Designing a minibinder against a cupin domain

The binder covers a patch of strands and neighbouring loops on a cupin domain-containing protein from Actinomycetes, where aromatic and aliphatic side chains lie among polar and charged ones. All structures and binding outcomes here come from computer prediction, with nothing measured in the laboratory.

Target sequence: MQITRSTLTTVKGPRDWFTGDVWIDAVAAAPPPSRVSANLVHFTPGARTHWHRHPLSQTVFVTEGVGLCQRRGGPVEVIRPGDRVLFEADEEHWHGAAPDRLMVHLAINEGDADHDVVHWLSPVTDEEYAAAPATS

Starting binder sequence: DEEKKKELKELEDAIKSISDEDGPEEADKKFLEIHKKLKDLIKKYGIKDVKEIFKELLKVVEKRLKKISDKPKKEYAVLMLKFLLFFIKYVLSQ

Co-folded model of the target and the binder:
């Protein structure tokens, strides 16, 4: 049993992977042979990931604020506290905060046998980001 | 200088205005305004010259956070102050 106590330390999400200010806290890094990791990701208003995909999957669980997500070729969807999103293997997607809201989510990632977790793609442009959210 | 003192005072007052009685949407509006002002200061003065202002703002955020943390049911205001703390500490580390 390993207990890591809460702290006020964090890591800034790099600009190669995020637009805007994003603060990332590690939650879990499962020891071998497990390849599960989890991060608590804090998005400032308007901040978001770049487009990306996973060789296996990613689960996003929203804890605070209001977020947005989109799969390639689909609409922008609104996500709220308690919502969970499964991004499937090789599904290109992004997620982030709404333009005027903070958003915090847990991200659960699975690495493949080669320890590949994510493939980062291009930034989400302001035009793509401003697309109207799906209603209801 | 006197303009920096005015800008510091305005930001100190804005941070102190973060209320545990604000709903999430109003709290996020306050955060957005403060965060934008912090970025504008960096753009105006540059990363080196803004550090004195940011050191003073760090004291204000830490003091406010300590005061609110004695009230465990006020988690959204704590969240906002954590976001400000993260940004200010990051800038000071540059």
């Amino acid at each position: 049993m390993q207990i890591t106590r809460s702290t006020l330390t964090t890591v800034k999400g790099p600009r190669d992977w995020f637009t805007g200010d994003v603060w990332i806290d590690a939650v879990a890094a499962a020891p071998p042979p497990s390849r599960v990791s989890a991060n608590l990701v804090h998005f400032t208003p308007g901040a978001r990931t770049h487009w990306h995909r996973h060789p296996l999957s990613q689960t996003v669980f929203v804890t605070e604020g209001v977020g947005l997500c989109q799969r390639r070729g689909g609409p922008v969807e609104v996500i709220r506290p308690g919502d969970r999103v499964l991004f499937e293997a090789d599904e290109e997607h992004w997620h982030g905060a709404a333009p005027d809201r903070l958003m915090v989510h847990l991200a659960i990632n699975e690495g493949d046998a080669d320890h590949d977790v994510v493939h980062w793609l291009s930034p989400v442009t302001d035009e793509e980001y401003a697309a109207a959210p799906a209603t209801s | 200088d006197e303009e920096k003192k005015k800008e510091l005072k305005e930001l100190e007052d804005a941070i102190k205005s973060i209320s545990d009685e604000d709903g999430p949407e109003e709290a996020d509006k306050k955060f957005l305004e403060i965060h934008k002002k912090l970025k504008d200061l960096i753009k105006k003065y540059g990363i080196k010259d803004v550090k004195e202002i940011f050191k003073e703002l760090l004291k204000v955020v830490e003091k406010r956070l300590k005061k609110i943390s004695d009230k465990p049911k006020k988690e959204y205001a704590v969240l906002m102050l954590k976001f400000l703390l993260f940004f200010i500490k990051y800038v000071l580390s540059q």

The target's strands contribute Trp23, His42, Phe43, Glu64 and Val104, and its loops add Leu8, Thr10, Lys12, Asp21, Thr44, Pro45, Arg101 and Leu102. The 94-residue binder meets them mainly with its second and fourth helices. Each variant is made from, and compared with, the template, meaning the best design so far. Mutations are always in the binder, and target residues are identified as such.

Variant 1. What happens with arginine in place of Asp28, serine in place of Phe31, arginine in place of Lys82 and lysine in place of Phe86? Result: Predicted affinity falls sharply, and the binder cannot be placed reliably. In the template, Asp28 forms a salt bridge with target Arg101, while Phe31 and Phe86 rest on target Pro45 and Trp23, respectively, among other residues. Setting like charges together and removing aromatic rings could both contribute.

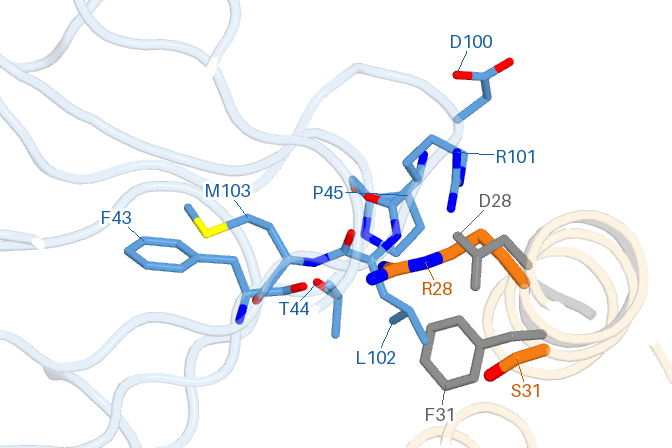
Arginine 28 and serine 31, overlaid on the template's pose near target Pro45, Arg101 and Leu102, with old side chains gray, new ones orange and target residues blue. Only one of the repeated predictions is pictured each time, with dashes for its possible hydrogen bonds; a bond that most other predictions lack is treated as absent in the text.

Variant 2. How does the binder fare with glutamine in place of Glu25, leucine in place of Asp28, valine in place of Phe87 and lysine in place of Tyr90? Result: It ranks far worse, with no dependable binding arrangement. The mutations remove acidic groups beside target Arg101 and rings that lie against target Trp23, so either region may be responsible.

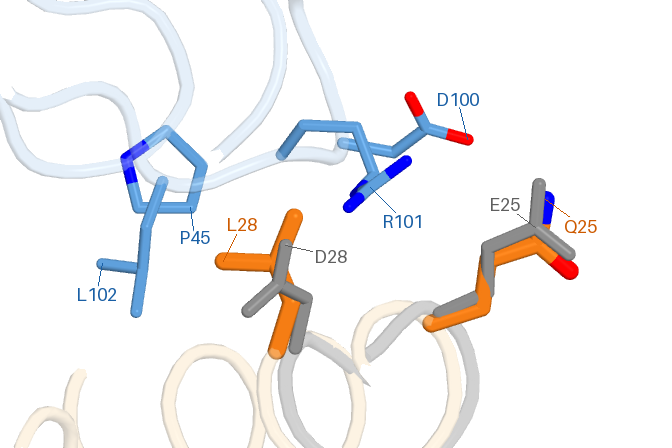
Leucine 28 and glutamine 25, overlaid on the template's pose near target Arg101 and Leu102.

Variant 3. What follows from phenylalanine in place of Glu25, alanine in place of Leu65, lysine in place of Leu79 and tyrosine in place of Phe83? Result: The set is predicted to diminish binding greatly. Lys79 gains a salt bridge to target Glu64 and Tyr83 a hydrogen bond to target His42, but both positions lose target Val104. Position 83 also leaves target Trp23, Phe43 and Thr44, while positions 25 and 65 no longer touch the target consistently. The new polar bonds apparently cannot repay the lost packing.

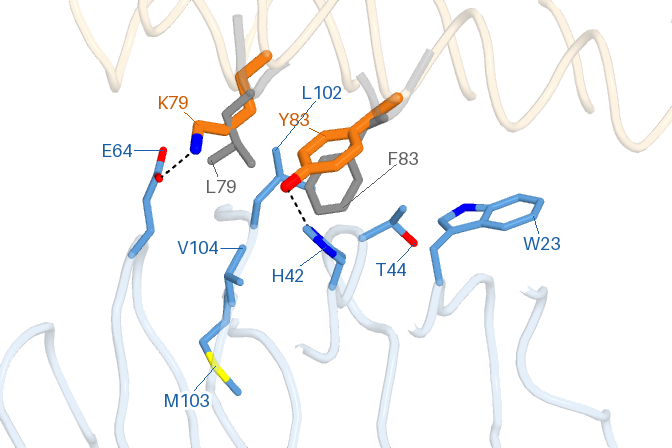
Tyrosine 83 and lysine 79 with target His42, Glu64, Leu102 and Val104.

Variant 4. What does glutamate in place of Phe83 do alone? Result: Predicted affinity falls steeply, and the complex becomes uncertain. The original ring sits centrally in the fourth helix's footprint, against target Trp23, His42, Phe43, Thr44, Leu102 and Val104. Glutamate probably covers this surface poorly, and burying its charge would mean giving up favorable interactions with water.

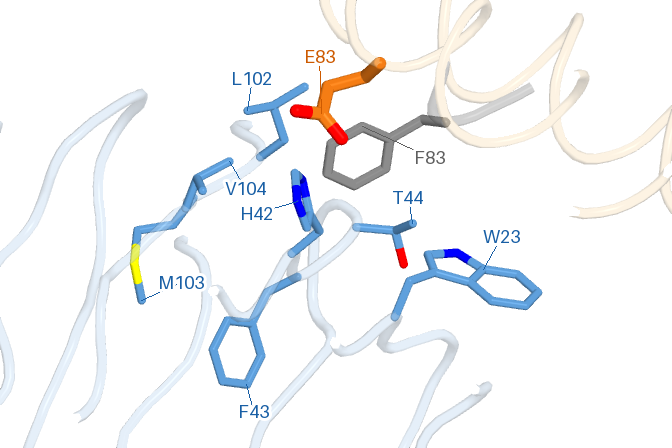
Glutamate 83 with target Trp23, His42, Leu102 and Val104.

Variant 5. What about tyrosine in place of Glu25, phenylalanine in place of Asp28, tryptophan in place of Phe31 and isoleucine in place of Phe87? Result: This variant ranks much worse and has no trustworthy docked position. Larger rings may crowd the target's Pro45, Arg101 and Leu102, and phenylalanine cannot reproduce the salt bridge of Asp28. Position 87 also loses its ring beside target Trp23, so the cause stays open.

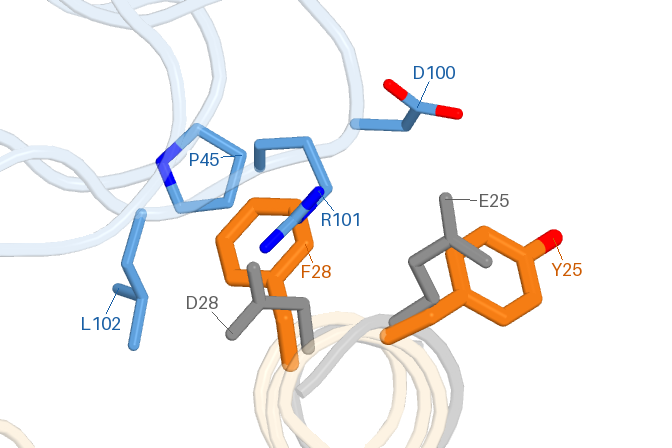
Phenylalanine 28 and tyrosine 25, overlaid on the template's pose near target Pro45, Arg101 and Leu102.

Variant 6. How does binding respond to lysine in place of Glu25, glutamate in place of Asp28, proline in place of Phe83 and leucine in place of Phe87? Result: Predicted affinity falls a long way, leaving the binder's placement in doubt. Proline removes the central ring and tends to disrupt helices, while lysine brings positive charge toward target Arg101. Glu28 keeps its negative charge with a longer reach, but cannot be judged in this company.

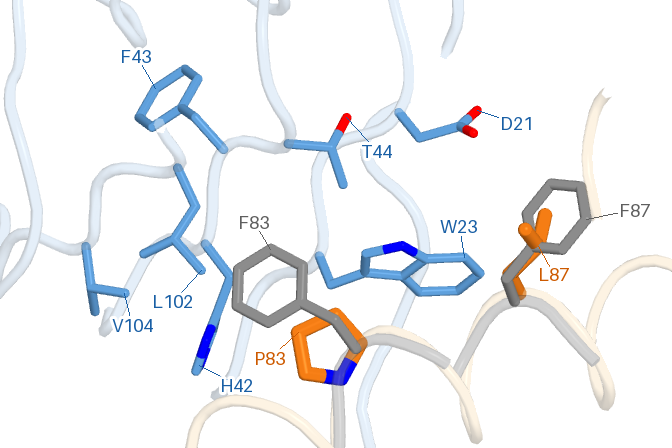
Proline 83 and leucine 87 with target Asp21, Trp23, His42 and Leu102.

Variant 7. What comes of tyrosine in place of Glu25, glutamate in place of Leu32, leucine in place of Tyr76 and phenylalanine in place of Leu79? Result: The design ranks far worse, and no convincing complex emerges. Leu32 normally lies on target Pro45, a nonpolar ring that offers glutamate no charge partner. Leu79 fits against target Glu64 and Val104, where phenylalanine might be too bulky, whereas Tyr76 only grazes the target. These remain possibilities, as no mutation is isolated.

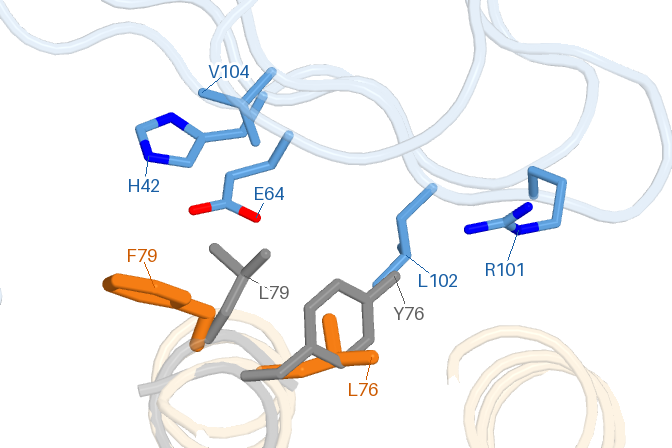
Phenylalanine 79 and leucine 76, overlaid on the template's pose near target Glu64, Leu102 and Val104.

Variant 8. What is the effect of tryptophan in place of Asp28 by itself? Result: It is predicted to diminish binding severely, with no reliable placement. Aspartate both pairs with target Arg101 and accepts a hydrogen bond from the backbone of target Leu102. Tryptophan's side chain can do neither and needs far more room, suggesting that this site suits a compact acid.

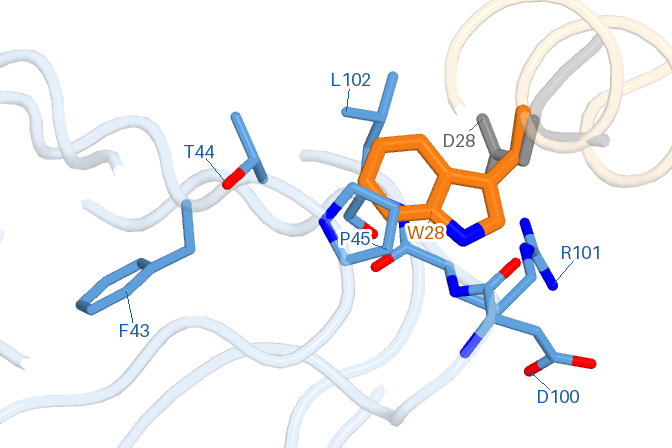
Tryptophan 28, overlaid on the template's pose near target Pro45, Arg101 and Leu102.

Variant 9. Where do tyrosine in place of Leu32, phenylalanine in place of Leu85, asparagine in place of Phe87 and methionine in place of Tyr90 leave the design? Result: It ranks much worse, its orientation unresolved. In the template, Phe87 and Tyr90 cover target Trp23 and reach target Asp21 and Lys12, respectively. Losing those rings may expose the tryptophan, although extra bulk beside target Pro45 and Leu8 could also interfere.

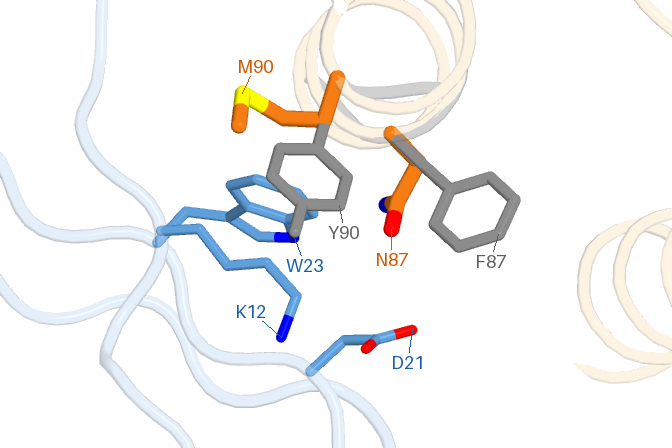
Methionine 90 and asparagine 87, overlaid on the template's pose near target Lys12, Asp21 and Trp23.

Variant 10. What happens with alanine in place of Pro24, isoleucine in place of Lys39, methionine in place of Leu79 and isoleucine in place of Phe86? Result: Predicted affinity falls markedly, and the binding geometry is unclear. Isoleucine cannot keep the salt bridge between Lys39 and target Asp21, and position 86 trades a flat ring for a branched chain. Either could matter more than Pro24, which merely brushes target Arg101.

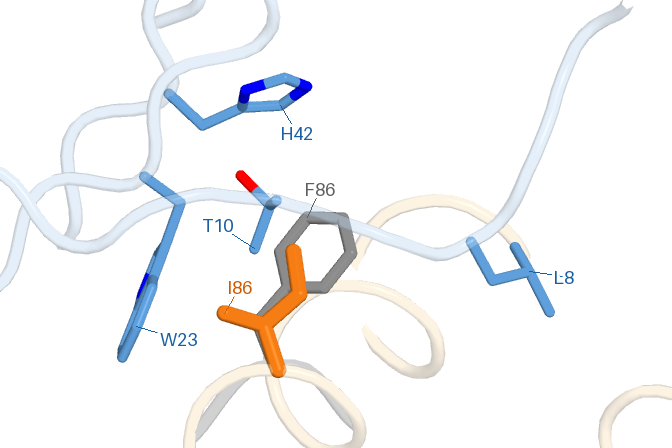
Isoleucine 86, overlaid on the template's pose near target Leu8, Thr10, Trp23 and His42.

Variant 11. How does isoleucine in place of Phe86 perform alone? Result: It too ranks far worse. Isoleucine keeps target Thr10 and Trp23 but misses target Leu8 and His42. Elsewhere, Lys82 leaves target Leu8, and Asp28 loses its packing and hydrogen bond with target Leu102. Greasiness alone seems insufficient here: the ring's reach may help seat both helices.

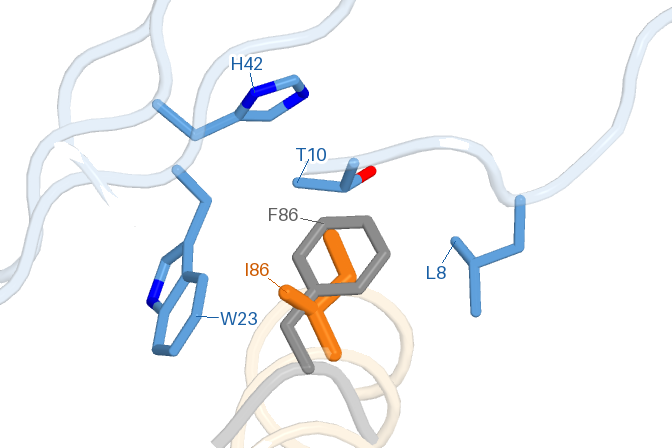
Isoleucine 86 with target Leu8, Thr10, Trp23 and His42.

Variant 12. And tyrosine in place of Phe86? Result: Predicted affinity is essentially unchanged, so the template keeps phenylalanine. Tyrosine retains the packing on target Leu8, Thr10, Trp23 and His42, supporting the idea that ring shape matters. It also hydrogen bonds to target Asp25, without evident gain, perhaps because that bond only replaces bonds to water.

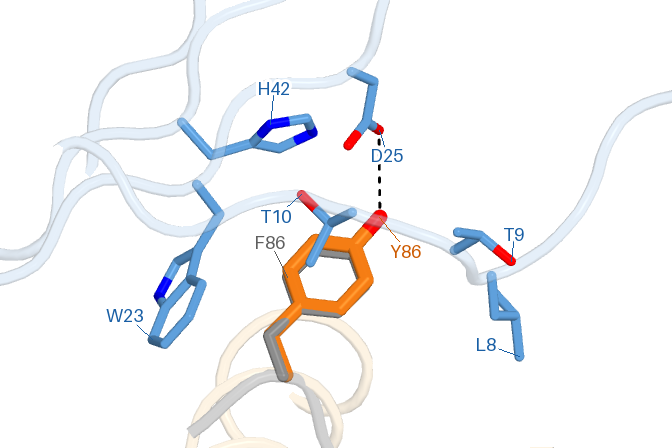
Tyrosine 86 with target Leu8, Trp23, Asp25 and His42.

Variant 13. What follows from tryptophan in place of Phe31, threonine in place of Lys39, tryptophan in place of Leu85 and valine in place of Phe86? Result: Together they are predicted to diminish binding greatly, and the binder finds no credible position. Valine probably shares isoleucine's short reach at 86. Threonine also gives up the charge pairing with target Asp21, and the tryptophans may crowd target Pro45 and Leu8.

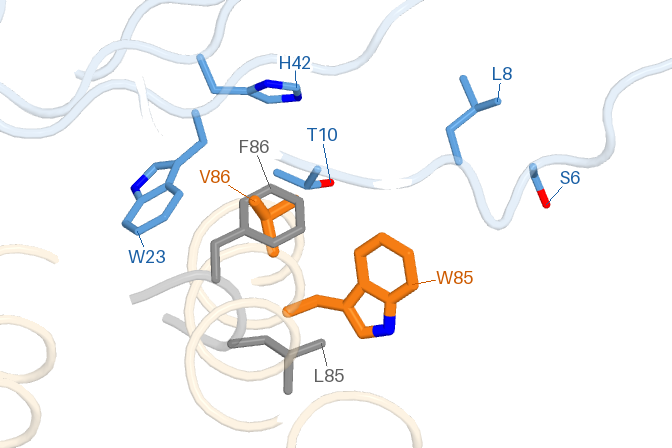
Valine 86 and tryptophan 85 with target Leu8, Trp23 and His42.

Variant 14. What does alanine in place of Met80 do? Result: Predicted affinity rises, and this variant becomes the template. Both methionine and alanine only skim target Leu102, but the binder's neighbouring Leu79 now packs against it. Trimming the long side chain may let the fourth helix settle more comfortably there.

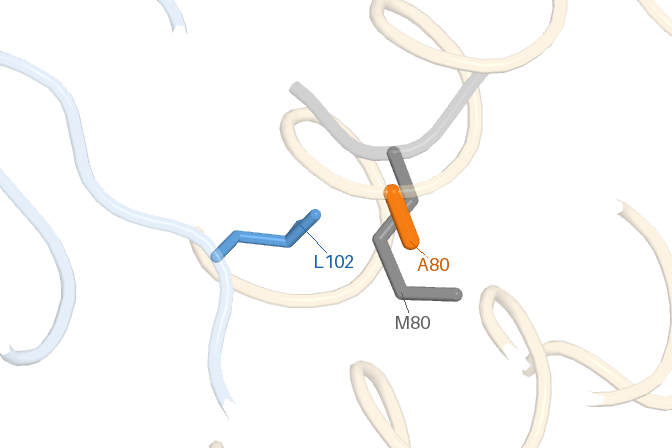
Alanine 80 with target Leu102.

Variant 15. What about methionine in place of Leu38? Result: The variant ranks about level with the template, which keeps leucine. Neither side chain maintains contact with the target, and exchanging similarly sized nonpolar residues plausibly leaves the second helix undisturbed.

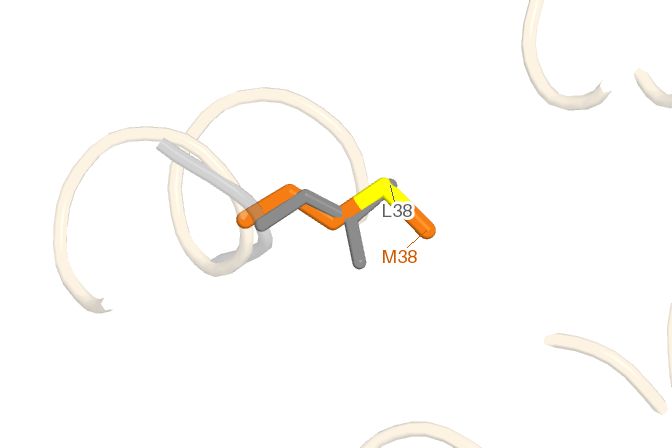
Methionine 38, with no target residue near enough to draw.

Variant 16. How does the design fare with aspartate in place of Glu25, glutamine in place of Asp28, asparagine in place of Lys39 and tyrosine in place of Phe87? Result: Predicted affinity falls sharply, and the complex cannot be modelled with confidence. The mutations look mild, but neutral amides cannot sustain the salt bridges to target Arg101 and Asp21. That is a plausible cause, though the other mutations may contribute.

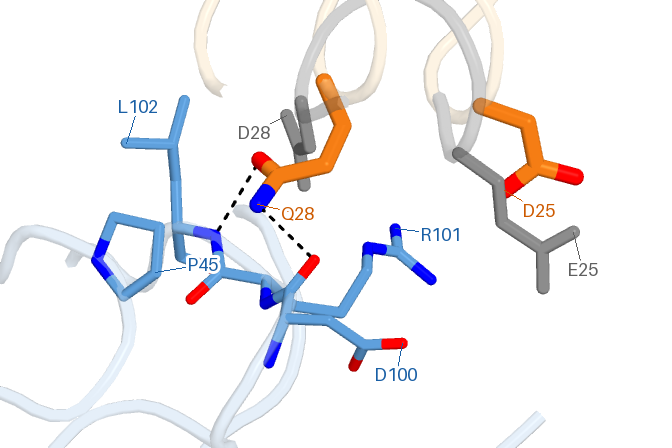
Glutamine 28 and aspartate 25 with target Asp100, Arg101 and Leu102.

Variant 17. What comes of alanine in place of Pro24, glutamine in place of Glu25, valine in place of Phe83 and tryptophan in place of Phe86? Result: The combination ranks far worse. Ala24 now packs on target Arg101, and Gln25 shifts to hydrogen bond with target Asp100. However, Val83 retains only target Leu102, and Trp86 only target His42. The peripheral gains seem unable to offset the thinner central packing, even with an aromatic residue at 86.

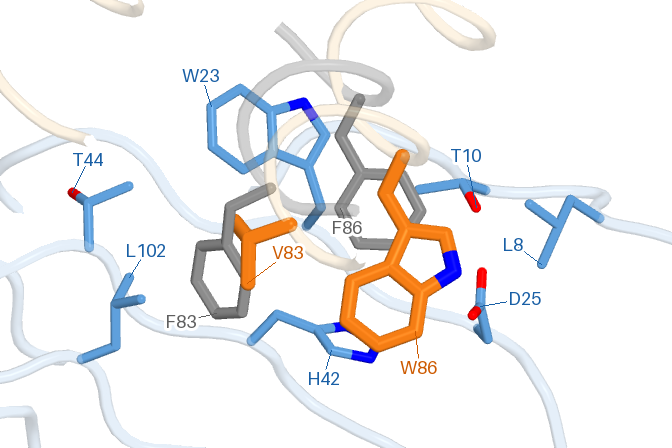
Valine 83 and tryptophan 86 with target Leu8, Trp23, His42 and Leu102.

Variant 18. What is the effect of alanine in place of Val60, glutamine in place of Arg64, isoleucine in place of Leu65 and leucine in place of Val78? Result: The set is predicted to boost binding, and all four mutations enter the template. None of these positions, in the third and fourth helices, holds a lasting target contact in either design, so contacts do not explain the gain. The binder's own packing may improve, but no single mutation can be credited.

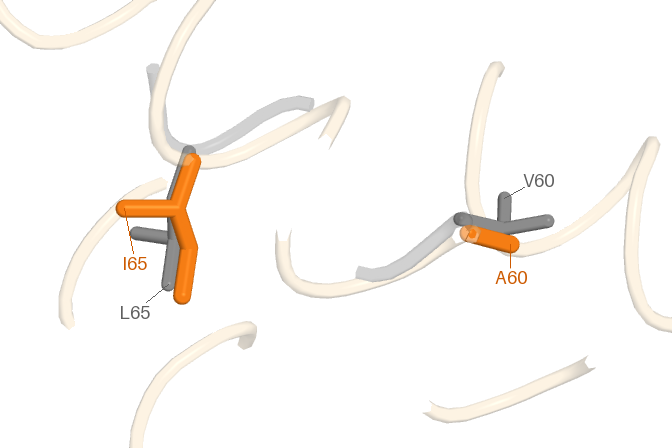
Isoleucine 65 and alanine 60, with no target residue near enough to draw.

Variant 19. What happens with histidine in place of Leu32, valine in place of Phe83, methionine in place of Phe86 and methionine in place of Phe87? Result: Predicted affinity falls, and the template stands. His32 still meets target Pro45, but Val83 loses target Phe43, Thr44 and Val104, Met86 loses target Thr10, and Met87 loses target Asp21. Flexible methionines keep touching target Trp23, yet the group apparently covers the surface less well than the rings do.

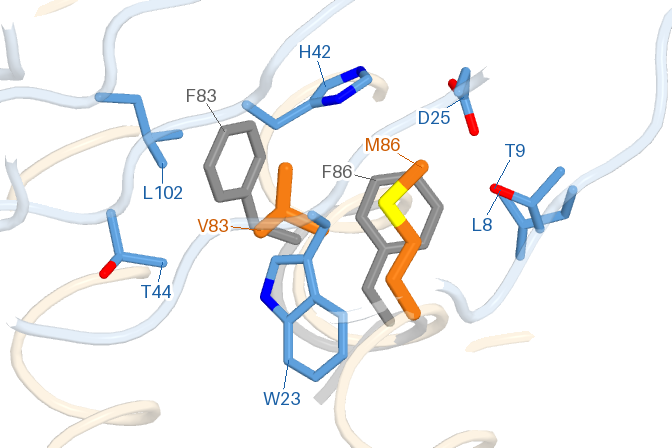
Valine 83 and methionine 86 with target Leu8, Trp23, His42 and Leu102.

The best design overall is variant 18, which carries Ala60, Gln64, Ile65, Leu78 and Ala80. It ranks far better than the starting binder, and its interface is predicted with confidence.

Final binder sequence: DEEKKKELKELEDAIKSISDEDGPEEADKKFLEIHKKLKDLIKKYGIKDVKEIFKELLKAVEKQIKKISDKPKKEYALLALKFLLFFIKYVLSQ

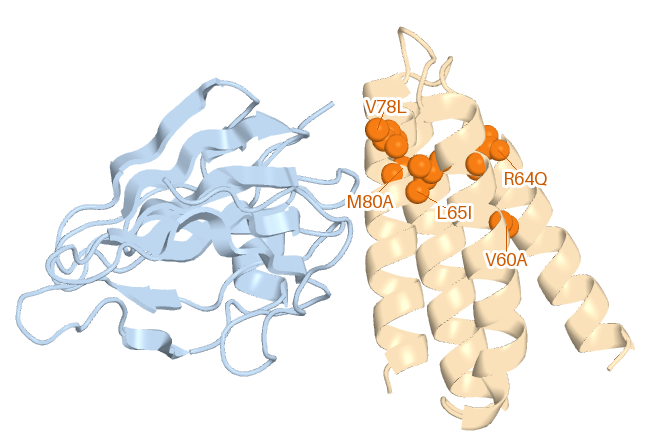
The final complex, with the target pale blue, the binder pale orange and side chains that differ from the start as orange spheres.

For this target, the predictions favor an aromatic centre flanked by complementary charges. Single mutations give the clearest support to phenylalanine at binder position 83, over target His42, Leu102 and Val104; phenylalanine or tyrosine at 86, spanning target Leu8, Trp23 and His42; and aspartate at 28, engaging target Arg101 and the Leu102 backbone. They argue against glutamate at 83, isoleucine at 86 and tryptophan at 28.

Less certainly, since these positions change only in groups, the predictions favor keeping the binder's Phe87 and Tyr90 on target Trp23, Phe31 and Leu32 on target Pro45, and Lys39 paired with target Asp21. They also favor a small residue at 80, beside the Leu79 that meets target Leu102. Avoid trading broad packing for isolated polar bonds: the predicted gains come from leaving the main contact residues intact and adjusting the helices around them.